# Fitting a minibinder to 7,8-dihydroneopterin aldolase

A site built largely from loops poses a double chemical problem. Its nonpolar side chains offer surface to bury, but covering them also takes water away from nearby backbone groups, which then need new hydrogen-bond partners. The site considered here, on 7,8-dihydroneopterin aldolase from a Gemmatimonadota bacterium, combines such loops with stretches of helix and strand that carry charged side chains.

Target sequence: MSELARITLSDMGVMGFHGHLAAEKELGQRFELDVELYVDVDAAGESDNLDDAVNYEKVYKLVESIVADNRFNLLEALATEIADTVYEEFDVEGLTLRIRKPHVPYCPNLGHVEIEVERGRTAE

Starting minibinder, 93 residues: RRYPPLSLEEFVELYVDLAREEKGAFGRAFNAYLTGGPPVSIDDLSPDERRELGEHSWLFHANLQDVQRSEPSLQSPEAVKALFRRLLERLRQ

Backbone model:
């Protein structure tokens, strides 16, 4: 097995219109995401070639577009769509996606809700 | 970093005024939500307007959650919408 490096896109604030409540669908909210990409270190490290490296700027923009362009009732459905699309579009060994709904108004003492999904080979 | 908590009266006054004046993208969106108008389309917003909408949506949900900790009458989306809609209608008379 090849050695893995981890690229982490942390604390992505992305506007979206997801949820089952009318206010969530119509006012939107800013979701918070983390994306961990697990990549083969040998290929990119040997060549120093951008074409061999995973372009995390393109990952960021793809995630942003998925969150902006879709309308899901369930946070886990949004998380699944992001993880599947990124895993299919980029040549990564694995990924971990976390997405947070940072405010839960009708559960007043709950800090946030977070969904974590994994694809492929990850560190744990 | 924390935002200062709002009283119920401050929360209501702030957001009812944003809706009444249709101030910024959030004010227009909240007015449409309260009155049953067409939702604001994110595709029609400039990058600055999208940022403003996201920041105010975040603050609105955060402030609502804070107020709900001490306001049993605001524990449903219907109660919150009805409160704001009634106040908005009164101010527009």

In the starting complex, binder helix 2 lies against the target helix bearing Ala22, Ala23, Glu26 and Leu27. Binder helix 3 runs from target Met15 and Phe17 to the target loop spanning His103 to Leu110, and binder helix 4 meets target Leu21 and Tyr106.

All structures and outcomes here come from computational prediction, not from experiment. Each variant is made from, and compared with, the working design, meaning the best design so far. Substitutions always refer to the binder.

## Variant 1: I42V

I42V is predicted to be tolerated, leaving the design about level. Either side chain at this binder loop position rests against target Phe17, so the extra methyl group of isoleucine appears dispensable. The working design keeps Ile42.

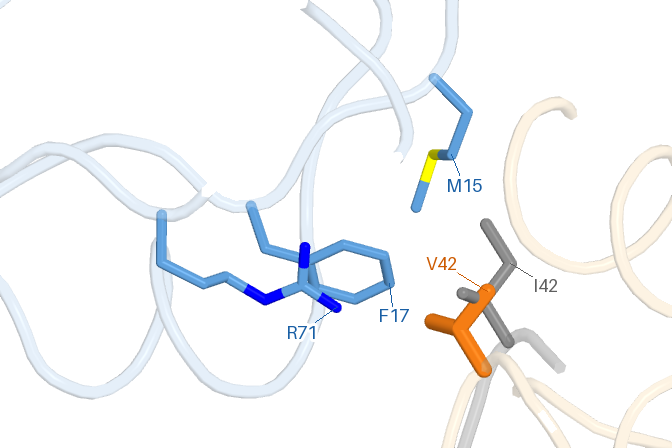
I42V near target Met15, Phe17 and Arg71, with the old side chain in gray, the new one in orange and target residues in blue. Dashes in these pictures mark polar contacts in a single prediction; a bond that most other predictions lack is treated as absent in the text.

## Variant 2: A29I, L74A and V80A

Together, A29I, L74A and V80A come out far behind in the prediction and are discarded. Originally, binder Ala29 grazes target Glu26 and Leu27, while binder Leu74 brushes target Tyr106 and binder Val80 packs against it. The variant cannot be placed confidently on the target. Crowding at position 29 and lost support for Tyr106 are both plausible, but the effects cannot be separated.

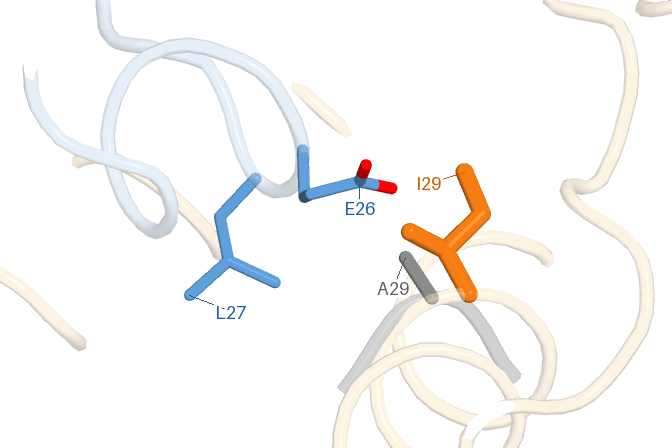
A29I beside target Glu26 and Leu27.

## Variant 3: L53G

L53G underperforms in silico. Binder Leu53, in helix 3, covers target Met15 and Phe17, and with glycine no reliable binding arrangement emerges. Glycine removes the nonpolar side chain and also favors helices poorly, either of which could explain the loss. Leu53 stays.

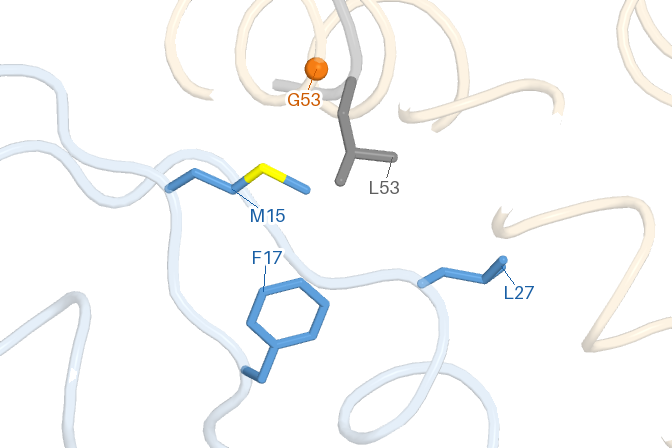
L53G with target Met15, Phe17 and Leu27.

## Variant 4: G54L

The predicted effect of G54L is neutral. Binder Gly54, in helix 3, hardly reaches target Met15 and Arg30, whereas leucine packs against both. The contacts do not explain why this added packing brings no gain, and the substitution is not adopted.

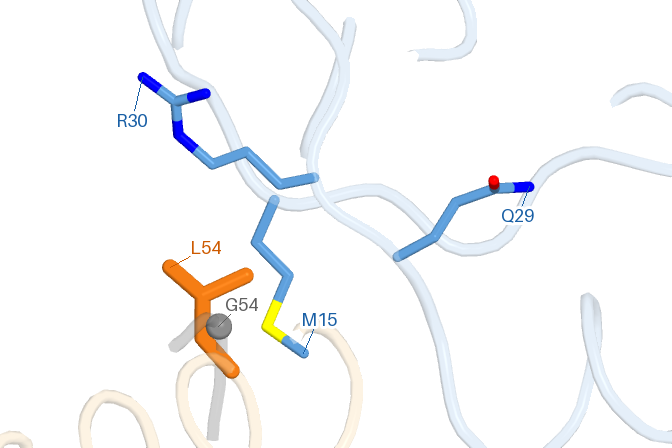
G54L with target Met15, Gln29 and Arg30.

## Variant 5: R69W

R69W is predicted to be severely damaging. Binder Arg69, in helix 3, lies against target Pro108 and hydrogen-bonds to its backbone. Tryptophan leaves the placement of the binder uncertain, perhaps because a rigid ring cannot reproduce the reach and bonding geometry of arginine. Arg69 is retained.

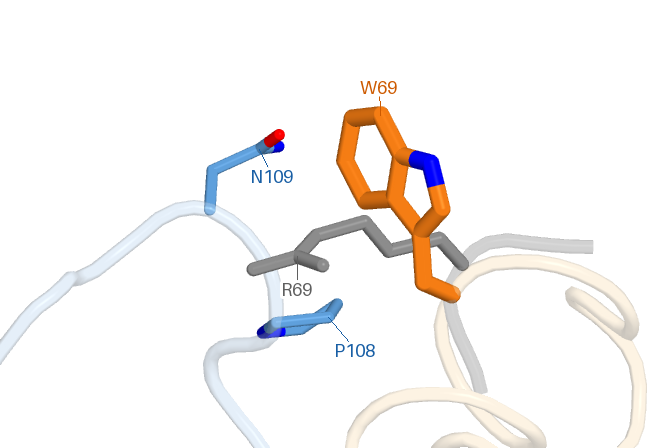
R69W beside target Pro108 and Asn109.

## Variant 6: H61F, Q65S and P77A

Combining H61F, Q65S and P77A has a negative predicted effect, and none is kept. In binder helix 3, His61 hydrogen-bonds to the backbone of target Gly28, and binder Gln65 to that of target Val104, Cys107 and Leu110. Binder Pro77, in helix 4, contacts target Leu21 and Tyr106.

The variant yields no dependable complex. Phenylalanine lacks histidine's polar nitrogens, serine lacks glutamine's reach, and alanine offers less surface than proline, so any of the three could contribute.

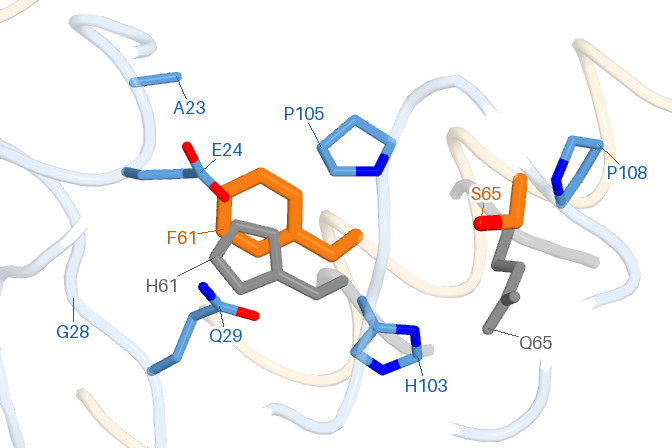
H61F and Q65S among target Ala23, Glu24, Gly28, Gln29, His103, Pro105 and Pro108.

## Variant 7: F60Y

F60Y outperforms the working design in silico and is carried forward. Both rings pack against target Leu27 from binder helix 3. The added hydroxyl may suit a partly exposed position, but it makes no identified hydrogen bond to the target, so the contacts leave the gain unexplained.

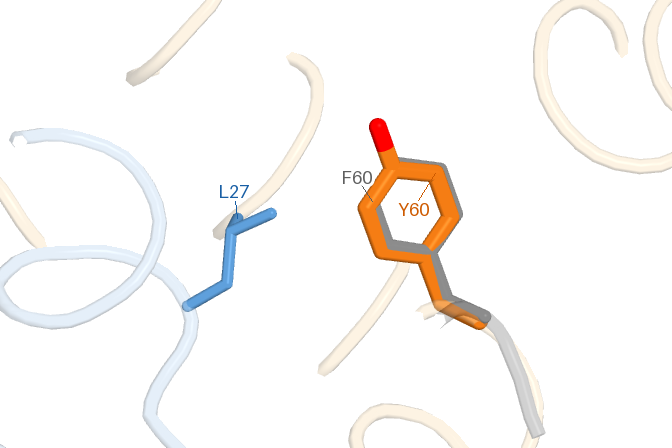
F60Y beside target Leu27.

## Variant 8: F30V

With F30V, the design falls far behind in the prediction. Binder Phe30 meets target Leu27 from helix 2, and the valine variant has no well-defined position on the target. A short, branched side chain probably cannot fill the space of the ring, and it may also weaken the helix. Phe30 remains.

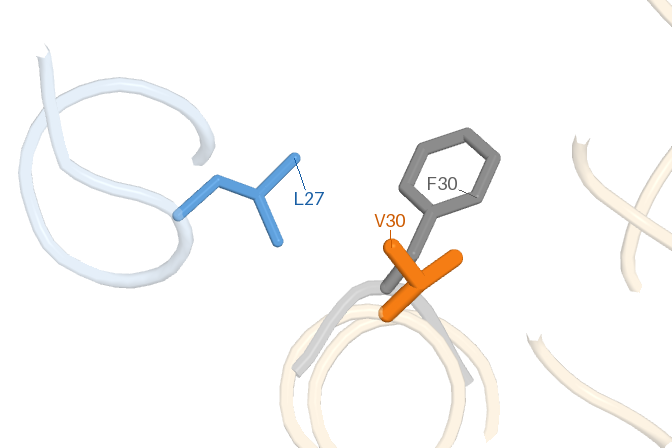
F30V beside target Leu27.

## Variant 9: I42V and W58Y

The pair I42V and W58Y is predicted to be advantageous, and both enter the working design. Binder Val42 maintains the contact with target Phe17. In helix 3, binder Tyr58 preserves tryptophan's packing against target Arg30 and His103 and its hydrogen bond to His103, while also reaching target Pro102. The earlier neutrality of I42V points toward W58Y as the cause, although W58Y is not tested alone.

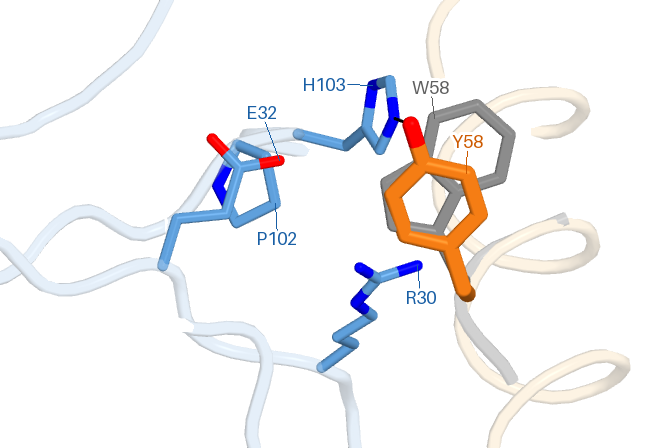
W58Y with target Arg30, Glu32, Pro102 and His103.

## Variant 10: Q68R

Q68R has a strongly negative predicted effect and is rejected. Binder Gln68, in helix 3, fits against target Pro105, Tyr106 and Pro108 and hydrogen-bonds to the Tyr106 backbone. Arginine only skims the prolines.

The disturbance spreads: binder His61 and Leu64 lose target Pro105, and binder Ala62 loses target His103. New contacts, including a hydrogen bond from binder Ser57 to the backbone of target Leu27, do not compensate. The longer, charged side chain seems to shift how the helix sits on the loop.

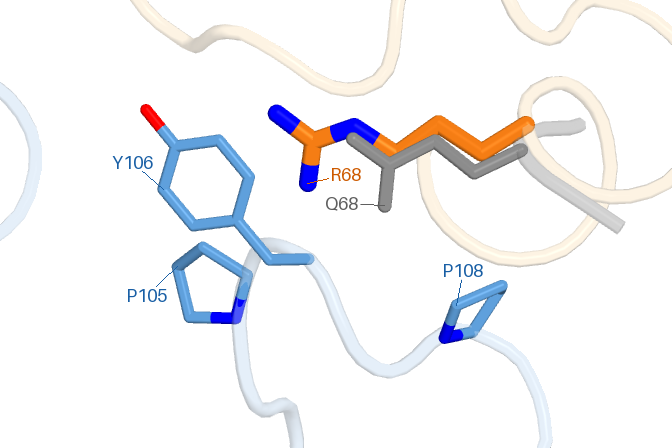
Q68R with target Pro105, Tyr106 and Pro108.

## Variant 11: R1Q, Y33K and Q68M

R1Q, Y33K and Q68M together underperform by a wide margin in silico and are dropped. Binder Arg1 has no stable target contact, but binder Tyr33, in helix 2, covers target Ala22 and Ala23. No trustworthy complex is obtained for the variant. Lysine replaces a broad ring with a flexible, charged chain, and methionine cannot make glutamine's hydrogen bond to target Tyr106. Either could matter, but neither is isolated.

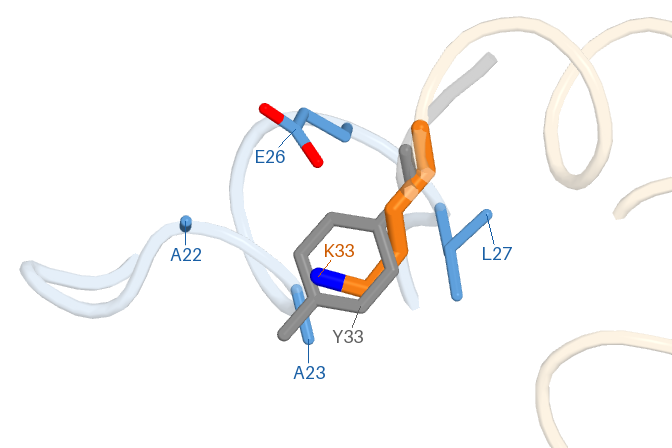
Y33K with target Ala22, Ala23, Glu26 and Leu27.

## Variant 12: P39E, V42I and R69N

The variant carrying P39E, V42I and R69N comes out behind in the prediction and is set aside. Binder Pro39 rests on target Glu26 from a loop, and glutamate keeps that contact but brings like charges together. Binder Ile42 still meets target Phe17. Binder Asn69 loses arginine's hydrogen bond and scarcely reaches target Pro108 and Asn109, while binder Gln68 also loses contact with Pro108. Repulsion and a looser hold on the loop are both reasonable explanations.

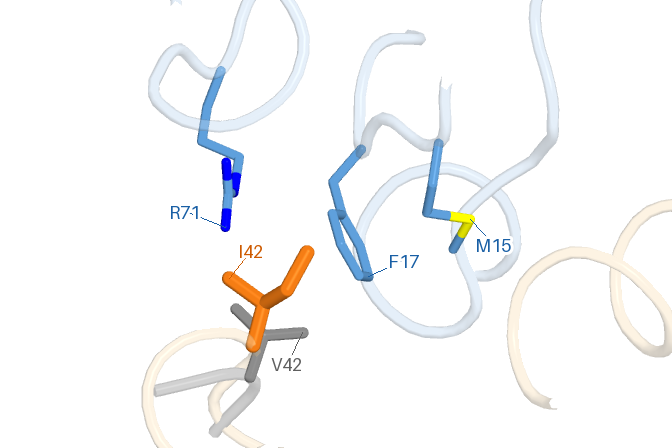
V42I near target Met15, Phe17 and Arg71.

## Variant 13: N31A

N31A makes no appreciable difference in silico. Neither side chain at this position in binder helix 2 engages the target consistently, which fits the neutral result. The working design keeps Asn31.

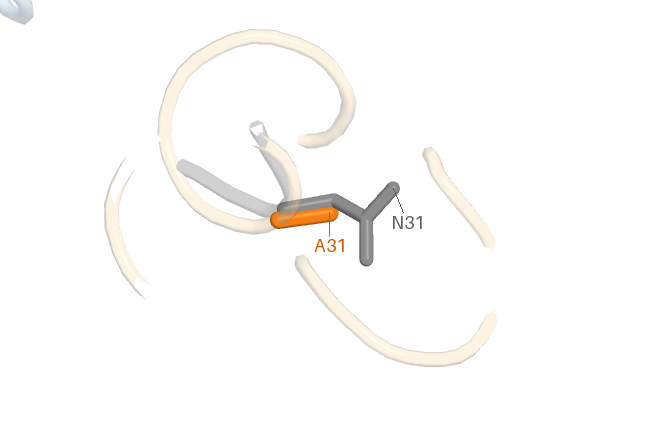
N31A, with no target residue close enough to be drawn.

## Variant 14: L64Q and L87E

L64Q with L87E is predicted to be damaging, so both leucines stay. Binder Leu64, in helix 3, packs against target Pro105, whereas glutamine makes no lasting contact. Binder His61 also loses Pro105, and binder Gln65 loses its hydrogen bond to target Val104, although some contacts form elsewhere. Position 87, in binder helix 4, has no steady target contact in either form, but a charge there might disturb the binder's fold. Neither substitution can be blamed alone.

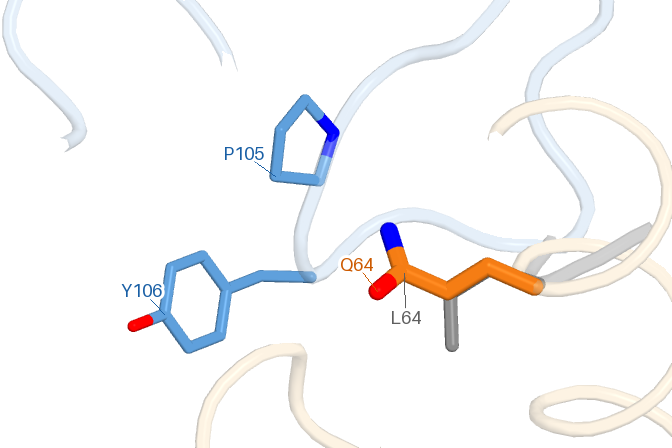
L64Q beside target Pro105 and Tyr106.

## Variant 15: D44A, E52D and G54A

D44A, E52D and G54A come out ahead in the prediction, and all three are carried forward. Binder positions 44, in a loop, and 52, in helix 3, make no persistent target contact before or after. Binder Ala54 packs against target Met15, which glycine only grazed.

Alanine may also steady the helix. However, leucine added packing here without benefit, so contact with Met15 is an incomplete explanation, and the other substitutions may contribute.

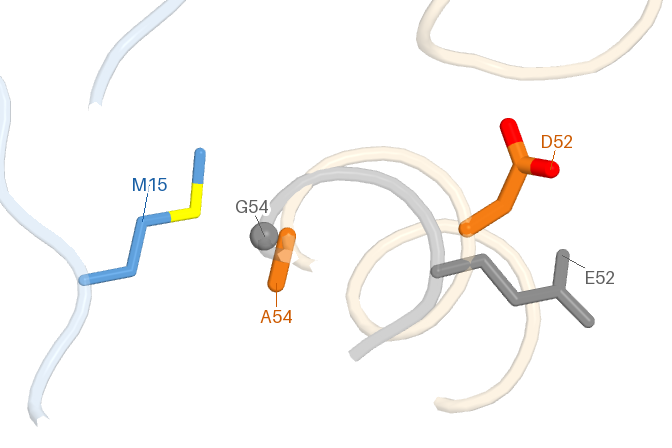
G54A and E52D with target Met15.

## Variant 16: Y58D

The predicted effect of Y58D is positive, and it is adopted. In the working design, binder Tyr58 packs against target Arg30 and His103 but no longer shows its hydrogen bond to His103. Aspartate restores that bond and keeps the Arg30 contact. Elsewhere, binder Tyr33 gains packing against target Glu26, and binder His61 against target His103.

A carboxylate may also benefit from the positive charge of Arg30, though that attraction is an inference. Across tryptophan, tyrosine and aspartate, aromatic bulk appears unnecessary here.

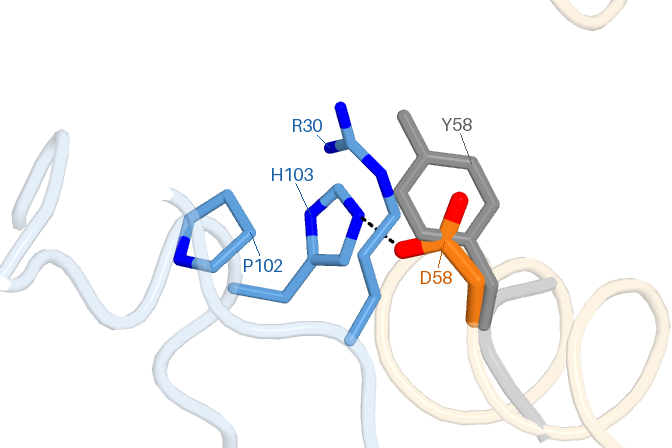
Y58D with target Arg30, Pro102 and His103.

## The resulting design

The best design overall carries I42V, D44A, E52D, G54A, W58D (by way of tyrosine) and F60Y. It far outperforms the starting design in silico, and its interface is predicted with confidence.

Final sequence: RRYPPLSLEEFVELYVDLAREEKGAFGRAFNAYLTGGPPVSVDALSPDERRDLAEHSDLYHANLQDVQRSEPSLQSPEAVKALFRRLLERLRQ

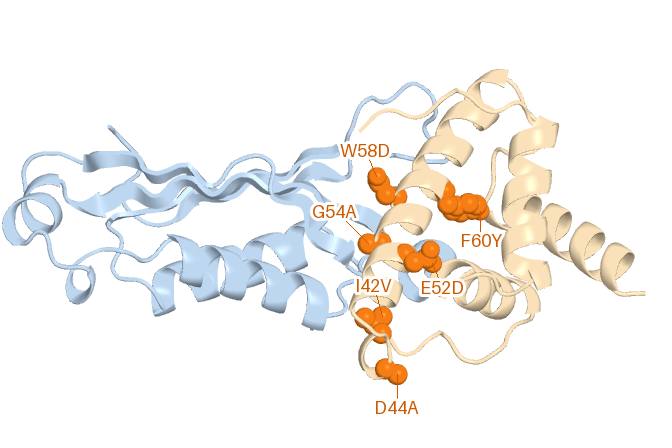
The whole final complex, with the target in pale blue, the binder in pale orange and side chains that differ from the start as orange spheres.

## What this target wants from a binder

The predictions favor nonpolar cover for two patches. Target Leu27 and its helix take the aromatic rings of binder Phe26, Phe30, Tyr33 and Tyr60. Target Met15 and Phe17 take aliphatic side chains: binder Leu53, Ala54, and valine or isoleucine at position 42. Single substitutions directly support Phe30, Leu53 and Tyr60.

Along the target's loops, the predictions favor polar side chains that can reach the backbone. Binder His61 bonds to target Gly28, while binder Gln65, Gln68 and Arg69 bond to the target loop from Val104 to Leu110, with binder Leu64 and Pro77 adding nonpolar packing. Of these, only Gln68 and Arg69 are tested individually. At binder position 58, facing target Arg30 and His103, a small, acidic hydrogen-bond partner is favored.

The predictions argue against shrinking binder Phe30 or Leu53, and against arginine at position 68 or tryptophan at 69. With less certainty, because the evidence comes from combined substitutions, they also disfavor a negative charge beside target Glu26, lysine in place of binder Tyr33, and a polar replacement for binder Leu64.